A valine in a surface loop, with an arginine and a lysine just before it and an aspartate just after, is the landmark of this site on aldose 1-epimerase from Dyadobacter. Facing it is a 64-residue minibinder made of two helices and a tail loop. All structures and binding outcomes here are computed predictions, not measurements.

Target sequence: MKNSNMAFEILRQQFGDLTEYVIQQPSTGNRFVVVPELGGIVRQLSLRKGVTLFSLLKTPPTPQSLKDDTQSASELLFPFASRIPDGKYKFLGKEYQLAKNETGNKNAIHGLVRKNQFQLTEQSISSEGAAIKLSYHLDQPEGYPFNVQFSVLYSLSTEGTFSLTYEAMNAGAQPCPVMFGWHPYFELGNEDADAWKINIPSDTIVDFDDNQIPTGTSAYPFQGSTPLFRKVLDNCFVVKSNQQIATTELRSDNQDVTLHIEQETGEGKFNFLVVYTPPARDCVAIEALTGNVDSFNNSQGLNILGPGQAITGTIRVQLR

Starting binder: EELEVVEFDESIRKLMRRLQRLYFKAVAEGDDDSDDARRIEELMERLMKLYRRAKKFGNAFAPF

Predicted starting complex, target first:
């Protein structure tokens, strides 16, 4: 193709002492930035609507603050997301003990790949978009004596769609449990969450005990686009999965922009969703999860991979 | 102290979740314009404001 002003580029650059990769389309300003050595996270996502370029991810803004982050901003959560009580789980008749890494030594939280060095294993540019693949091998880490090849493919299309596709493959000889989550905090311009509306594709929330471990479900009383003004969300939702895709929408009427976050649903896919409004009211965490909190123990949305089996799932982000 | 900060954050988050559950119940029984729903919203807003003033000590809720 001879229209180079529509082309994508992938740049390697420094962010302080961190190496990062920028995937961008200069003609639109659409871009994202990944940091392989800090758990393969996306630290920046910018998408254009009309004449405005929106920076959509809230992350710590400096190299040191990103390294020191305790809020899991944009983290890939694997092989489990959220909490496992006491770090203990039973799988196929055997008991396992994970490190209790949540402050206060209560629980294991947010998987085993955070802050670890991922390898860039593939990159591509075509007339339809650009992609970068980051990979990490779990080699029998403490409390999880399984071998899993884990990867994430981040891509950006000419239509302005950002996609995250994870893959987990059991490289061991015995079945293994897996669950995946992504932990982005979204923002829309210079507004606070009190100016936004959210449409959550669910009518059901997970109930939790005082240790944030599931105890049941109850109804979510809102339907459709709901103002966030003075509302607190800190919930895991059971996602409606009758169409193989569920969409969360975050809307600013003042800016005439809607953030669409699509997650694949159905067997083995993202059938849960966490929505969290931090007290600063400047962002909303919108986290697609393949299983419930503590799925290693309660089996809700748990994937079990036989030797050589793989599973994938896709999240897509776009503005409208 | 680190442990005291974690216990404070957890207590505030626990209270916010309890208020939020009461809010959802009030909405389901009336609507989001009912007196009960509005009172609970105001309590949650006041609690968030007090918490944000205290956050000059660097406190934040733990991630989900």
């Amino acid at each position: 193709m001879k229209n180079s002003n529509m082309a994508f580029e992938i740049l390697r650059q420094q962010f302080g002492d961190l190496t990062e990769y920028v995937i961008q389309q200069p003609s639109t300003g659409n871009r994202f930035v990944v940091v392989p050595e800090l758990g393969g996270i996306v630290r920046q996502l910018s998408l254009r609507k009309g004449v405005t370029l929106f920076s959509l991810l809230k992350t710590p803004p400096t190299p040191q603050s990103l390294k020191d982050d305790t809020q899991s901003a944009s983290e890939l959560l694997f092989p489990f997301a959220s909490r496992i009580p006491d770090g203990k789980y039973k799988f196929l008749g055997k008991e396992y003990q994970l490190a209790k890494n949540e402050t206060g030594n209560k629980n294991a939280i947010h998987g085993l790949v955070r802050k670890n060095q991922f390898q860039l294993t593939e990159q591509s540019i075509s007339s339809e978009g650009a992609a970068i693949k980051l990979s990490y091998h779990l080699d029998q880490p403490e409390g999880y004596p399984f071998n899993v090849q884990f990867s994430v493919l981040y891509s950006l299309s000419t239509e302005g769609t950002f996609s995250l596709t994870y893959e987990a493959m059991n490289a061991g000889a015995q079945p293994c449990p897996v669950m995946f989550g992504w932990h982005p905090y979204f923002e829309l311009g210079n507004e606070d969450a009190d100016a936004w509306k959210i449409n959550i594709p669910s009518d059901t929330i997970v109930d939790f005990d005082d240790n944030q471990i599931p105890t049941g479900t109850s109804a979510y009383p809102f339907q459709g686009s709901t103002p966030l003004f003075r509302k607190v969300l800190d919930n895991c939702f059971v996602v409606k999965s009758n169409q193989q895709i569920a969409t969360t929408e975050l809307r600013s009427d003042n800016q005439d922009v809607t953030l669409h976050i699509e997650q694949e649903t159905g067997e083995g896919k993202f059938n849960f969703l966490v929505v969290y409004t931090p007290p600063a009211r400047d962002c909303v965490a919108i986290e697609a999860l393949t299983g419930n909190v503590d799925s290693f123990n309660n089996s809700q949305g748990l994937n079990i991979l036989g030797p050589g089996q793989a599973i994938t799932g896709t999240i897509r982000v776009q503005l409208r | 102290e680190e442990l005291e900060v974690v216990e404070f954050d957890e207590s505030i988050r626990k209270l916010m979740r309890r208020l939020q559950r009461l809010y959802f119940k009030a909405v389901a029984e009336g609507d989001d314009d009912s007196d009960d729903a509005r009172r609970i919203e105001e309590l949650m807003e006041r609690l968030m404001k007090l918490y944000r003033r205290a956050k000059k000590f660097g406190n934040a809720f733990a991630p989900f």

In the starting model, the binder's first helix lies across the valine, target V232, and reaches target D234 and a nonpolar patch around P221 and F222. The second helix faces target R230, K231 and P279, and the tail ends near target R83 and Y276. Each round edits the best design so far, and edits always name binder residues.

Q: Should E41D, M44Y, E45M and M48D, all in the second helix, be considered a predicted gain-of-binding variant?

A: No, predicted binding drops sharply. The shorter D41 loses the salt bridge to target K231, and uncharged M45 touches target R230 without pairing with it. Y44 keeps the contact with target V232, but D48 presses a charge against that nonpolar side chain, and the binder shifts. Any of these could contribute.

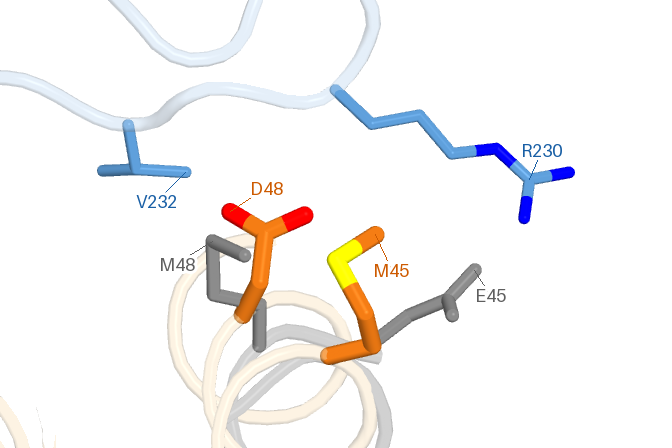
E45M and M48D near target R230 and V232, with the old binder laid onto the new pose, old side chains gray, new ones orange and target residues blue. Only one of the repeated predictions is pictured each time, with dashes for its possible hydrogen bonds; the text goes by what most predictions agree on, which may be fewer bonds.

Q: Suppose someone swapped in A28L, on the first helix. Would that be an upgrade for predicted binding?

A: No, more of a wash. Alanine only grazes target P221, while leucine rests against both A219 and P221. The larger group fits, but the extra contact brings no clear benefit, so the starting design stays.

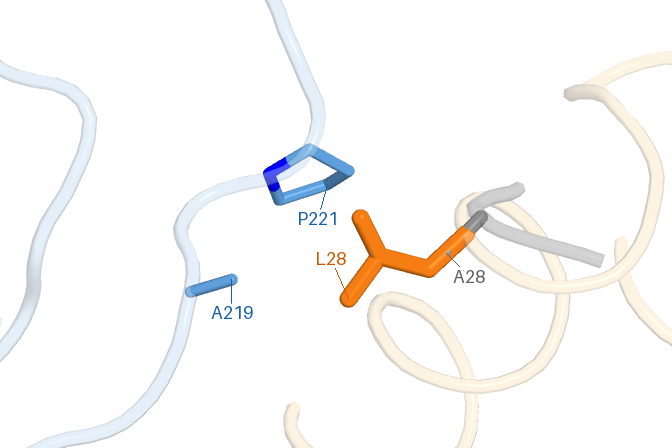
A28L beside target A219 and P221.

Q: True or false: the E41K variant is expected to outperform the best design so far in binding the target.

A: False, it is expected to underperform. Lysine still touches target R230, but the salt bridge to target K231 is gone, and a positive charge beside two basic residues is probably unwelcome. Farther away, binder R17 loses its salt bridge to target D234.

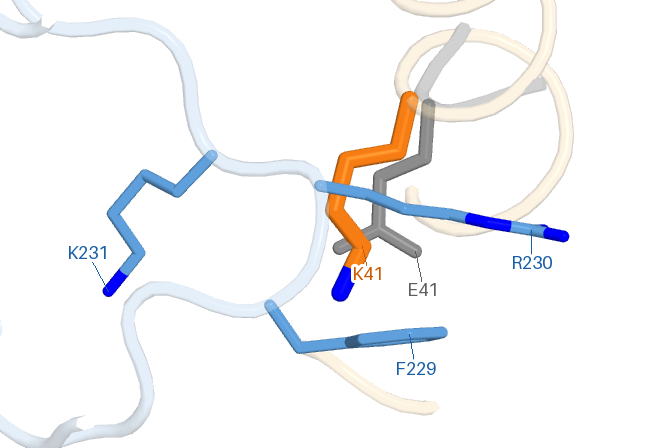
E41K beside target F229, R230 and K231.

Q: Does combining K14E, R17G, M48L and F64H give a predicted gain in binding?

A: No, a large predicted loss, with no reliable placement of the binder. Chemistry offers several suspects. E14 puts an acid where lysine touched target D210. G17 removes the salt bridge to target D234 and tends to destabilize a helix. H64 is more polar than the phenylalanine that nestled against target F208 and V274. The effect of the milder M48L cannot be separated.

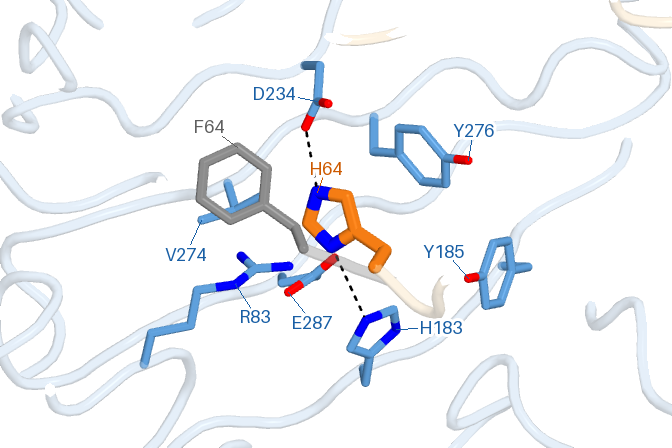
F64H with target residues including R83, Y185, D234, V274 and Y276.

Q: Would swapping in E2R, V6F, Y23F and P63G upgrade predicted binding?

A: No, it is a predicted downgrade. R2 trades contact with target T103 for a salt bridge to target D68, while F6 and F23 keep their predecessors' partners. In the tail, G63 gives up proline's contacts with target Q71 and S72 and its backbone hydrogen bond to target R83. A floppier tail may be the cost, though glycine is not tested alone.

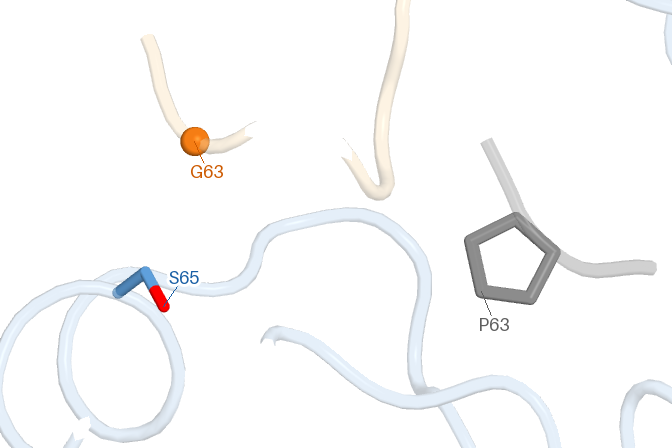
P63G near target S65, with the old binder laid onto the new pose.

Q: True or false: a variant with R17M, Q20I, Y23Q and F24M should outperform the best design so far in modelled binding.

A: False, it falls far behind in the model and finds no dependable pose. These edits rewrite the first helix's binding face. They remove the arginine paired with target D234, the glutamine hydrogen-bonded to target V232 and N235, and both aromatic rings lying on target F222. Together, that is plausibly too much to lose.

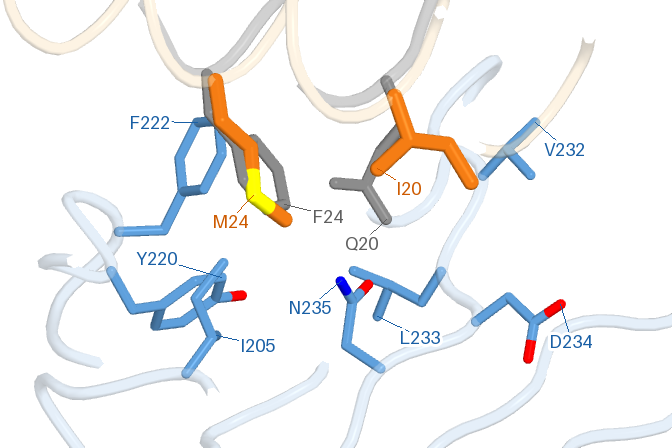
F24M and Q20I with target I205, Y220, F222 and V232 through N235.

Q: Should Y23H, on the first helix, be considered a predicted gain-of-binding variant?

A: Yes, it gains predicted binding and becomes the best design so far. Tyrosine touches target F222 and K231, whereas the smaller histidine keeps only K231. At the tail, binder F64 gains a backbone hydrogen bond to target R83. The smaller ring may let the binder settle better, but the local contacts do not explain the gain.

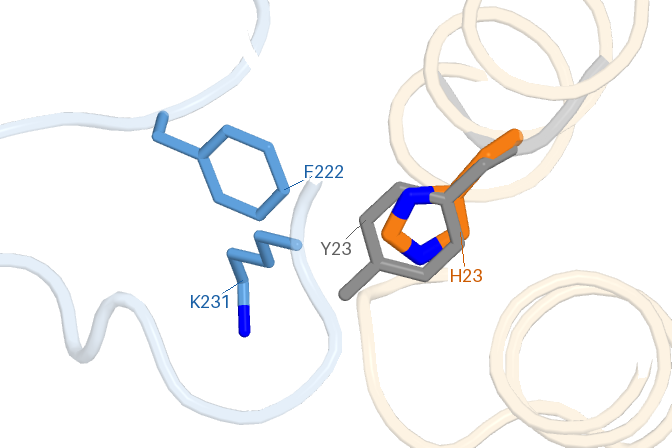
Y23H beside target F222 and K231.

Q: Suppose someone added V27L, E41K, E42M and Y51F to the Y23H design. Would predicted binding be upgraded?

A: No, it is heavily downgraded in the model. L27 still lies on target P221 and F222, and F51 on target P279. K41 and M42, however, make no lasting contact, and two acids have been removed near target R230 and K231. That echoes E41K alone, although the other edits may add to the loss.

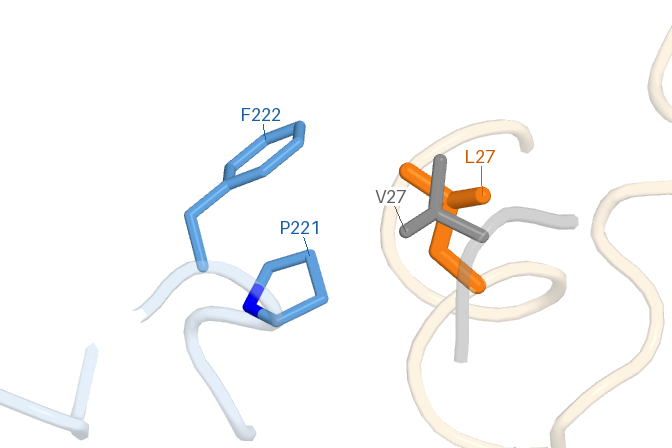
V27L beside target P221 and F222.

Q: True or false: the variant with R18G, R21K, F61W and F64Q is predicted to outperform the best design so far.

A: False, it is predicted to underperform. On the first helix, G18 loses a salt bridge to target D210, and K21 fails to keep arginine's bonds to target D207 and S218. The pose changes, and the tail's rings no longer rest on target Y276: W61 moves to target P60 and P61, and polar Q64 to target Q71. Either region could account for the decline.

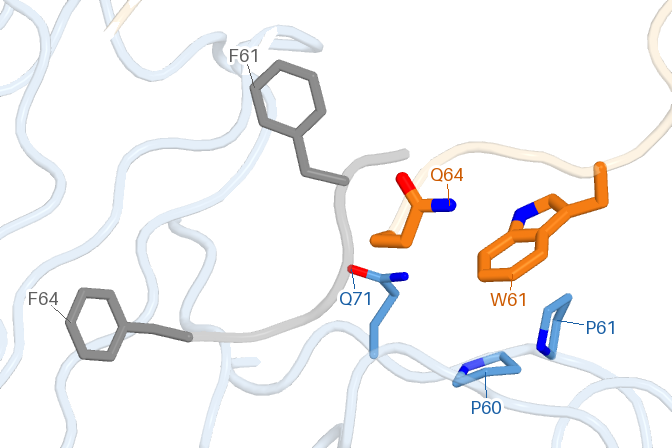
F64Q and F61W near target P60, P61 and Q71, with the old binder laid onto the new pose.

Q: Is R53I, in the second helix, a gain-of-binding variant by prediction?

A: No, it loses predicted binding. Neither side chain has a steady partner on the target, yet the binder shifts, and its Q20 loses the hydrogen bond to the backbone of target V232. Direct contacts offer no explanation. Isoleucine, which favors helices less than arginine does, may alter the binder itself.

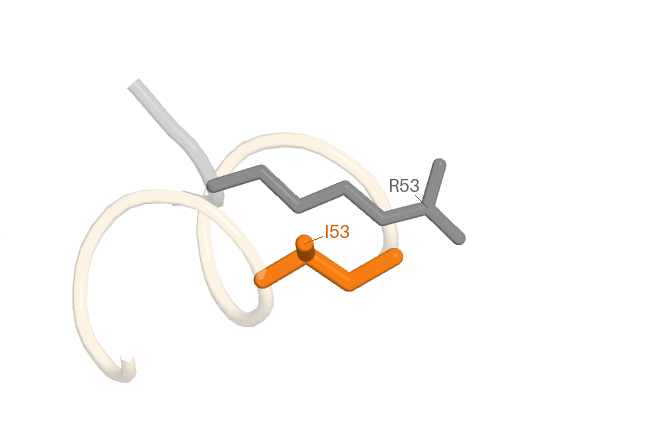
R53I, with no target residue close enough to be drawn.

Q: If R21N, H23V, E42S and P63V were swapped in, would that be a predicted upgrade?

A: No, a predicted downgrade, again with a shifted pose. N21 exchanges the bonds to target D207 and S218 for a hydrogen bond to target N235. V23 no longer reaches target K231, S42 loses a faint contact with target R230, and V63 lets go of target Q71, S72, R83 and H110. The new bond apparently cannot offset these losses.

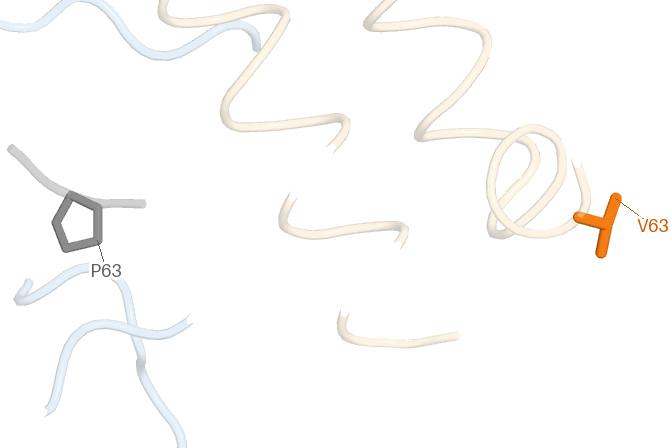
P63V, with the old binder laid onto the new pose and no target residue close enough to be drawn.

Q: True or false: the L3F variant would outperform the best design so far in computed binding.

A: False, its computed binding is weaker. Leucine, near the start of the first helix, just brushes target G104, and phenylalanine finds no stable partner. Elsewhere, binder Q20 loses its hydrogen bond to target V232, and binder E41 its salt bridge to target K231. How so peripheral an edit does this is unclear.

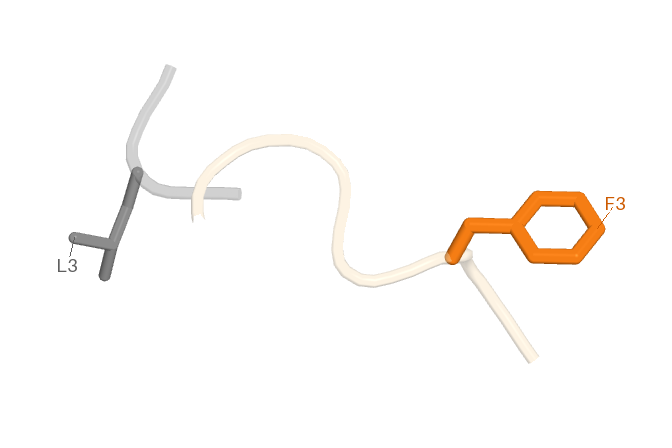
L3F, with the old binder laid onto the new pose and no target residue close enough to be drawn.

Q: Should V6K, Q20R, F24Y and E45S together count as a predicted gain of binding?

A: No, they lose predicted binding. Much looks fine locally: K6 touches target T103 and G104, R20 keeps the hydrogen bond to target V232, and Y24 stays on the nonpolar patch while bonding to target N235. But S45 cannot form a salt bridge with target R230, and binder R17 switches from target D234 to D210. These charge pairs may matter more than the added contacts.

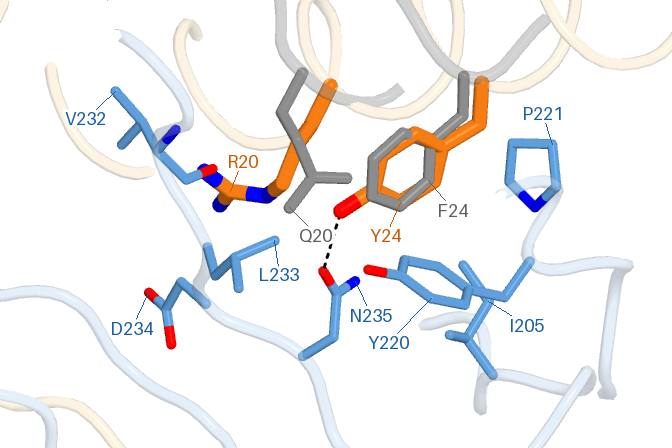
F24Y and Q20R with target I205, Y220, P221 and V232 through N235.

Q: Suppose someone introduced Q20N, F24L, A62L and P63L. Would that be an upgrade for modelled binding?

A: No, a downgrade in the model. The shorter N20 bonds to target N235 but no longer to V232, and L24 stays on target Y220, P221 and F222 while losing I205. Neither tail leucine holds the target, and the pose moves. Reduced reach on the helix and a looser tail are both plausible causes.

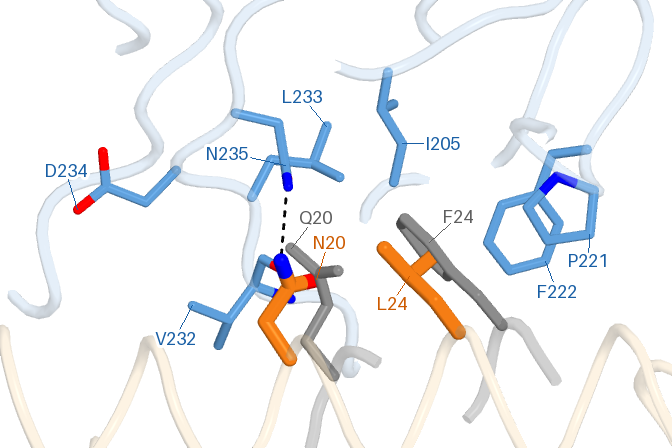
F24L and Q20N with target I205, P221, F222 and V232 through N235.

Q: True or false: the variant with M16L, Q20M, A28L and M48I is expected to outperform the best design so far.

A: True, it is expected to bind better, and all four edits are carried forward with Y23H. L16 keeps target V232 and adds P279. M20 trades glutamine's hydrogen bonds for packing along target V232 through N235. L28 covers target A219 and P221, and I48 moves from target P279 to R281. As the binder shifts, its F24 also reaches target L233 and N235, while its E41 loses the salt bridge to target K231. Broader nonpolar packing probably outweighs the lost polar bonds, but no single edit earns the credit, and A28L alone is neutral.

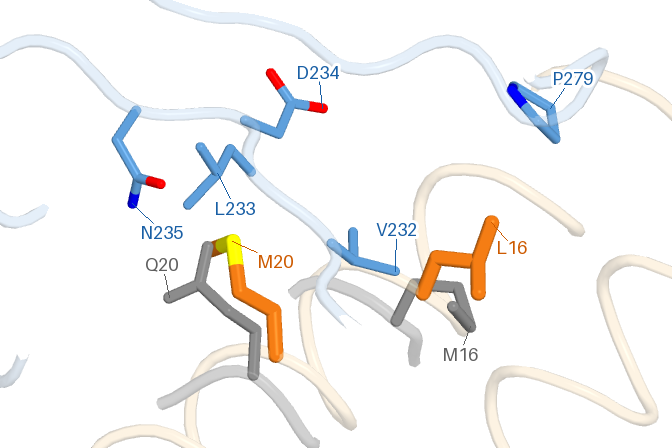
Q20M and M16L with target V232 through N235 and P279.

Q: Should R17M, V27G, L28I and F64Y be considered a predicted gain-of-binding variant of this new design?

A: No, predicted binding falls steeply, and no trustworthy pose emerges. M17 cannot pair with target D234, and G27 removes the side chain resting on target P221 and F222. I28 changes the shape beside that patch, and Y64 adds a hydroxyl to a ring that now lies on target Q71 and Y185. Every variant lacking R17 has lost its pose, which is suggestive, though each carries other edits.

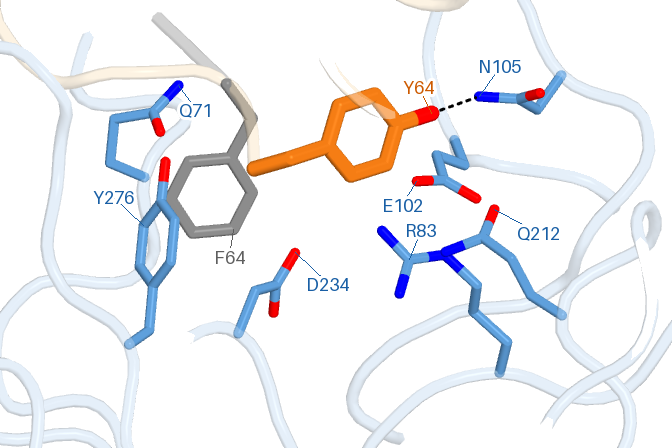
F64Y with target residues including Q71, R83, D234 and Y276.

Q: Suppose someone swapped in V27Q alone. Would that be an upgrade for predicted binding?

A: No, a large predicted downgrade. Valine sits on target P221 and F222, whereas glutamine moves to target K231 and V232, hydrogen-bonding to the latter's backbone. The binder is displaced, and its R13 loses target D234 and Y276. The proline and phenylalanine rings likely need a nonpolar partner, for which a new hydrogen bond is a poor substitute.

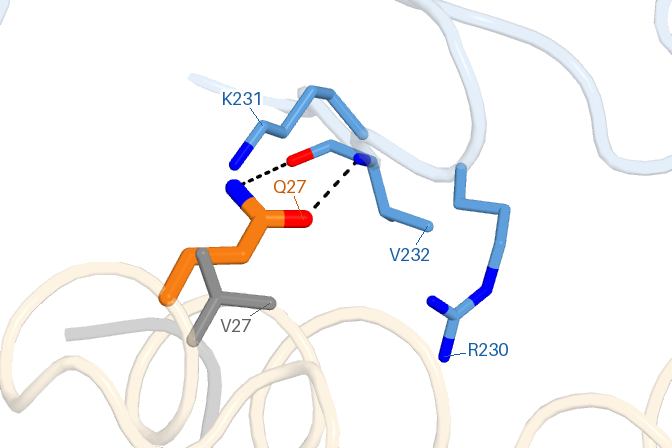
V27Q near target R230, K231 and V232, with the old binder laid onto the new pose.

The best design overall carries M16L, Q20M, Y23H, A28L and M48I. Its predicted binding is far better than the start's, and its interface is modelled with confidence.

Final binder: EELEVVEFDESIRKLLRRLMRLHFKAVLEGDDDSDDARRIEELMERLIKLYRRAKKFGNAFAPF

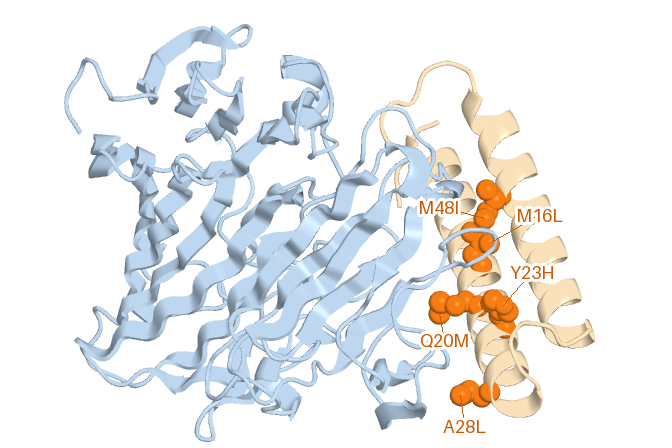
The whole final complex, with the target pale blue, the binder pale orange and side chains that differ from the start as orange spheres.

For this target, the predictions favor a nonpolar face on the first helix. Binder L16 and M20, helped by M44 from the second helix, surround target V232, while F24 and V27 cover the patch around target P221 and F222. Position 27 has the most direct evidence for staying nonpolar. Leucine at 28 is tolerated, and histidine is preferred to tyrosine at 23.

Around that core, the predictions favor matched charges: binder R13 and R17 for target D234, and E41 and E45 near target R230 and K231. Binder I48, Y51 and R52 cover target P279 through R281, with R52 also pairing with target D192. Keeping P63 and F64 in the tail seems prudent, though neither is tested alone and the tail's contacts vary with the pose.

The predictions argue against lysine at 41, glutamine at 27 and, less directly, removing R17. They also disfavor phenylalanine at 3 and isoleucine at 53, so even a position with little target contact cannot be assumed free to change.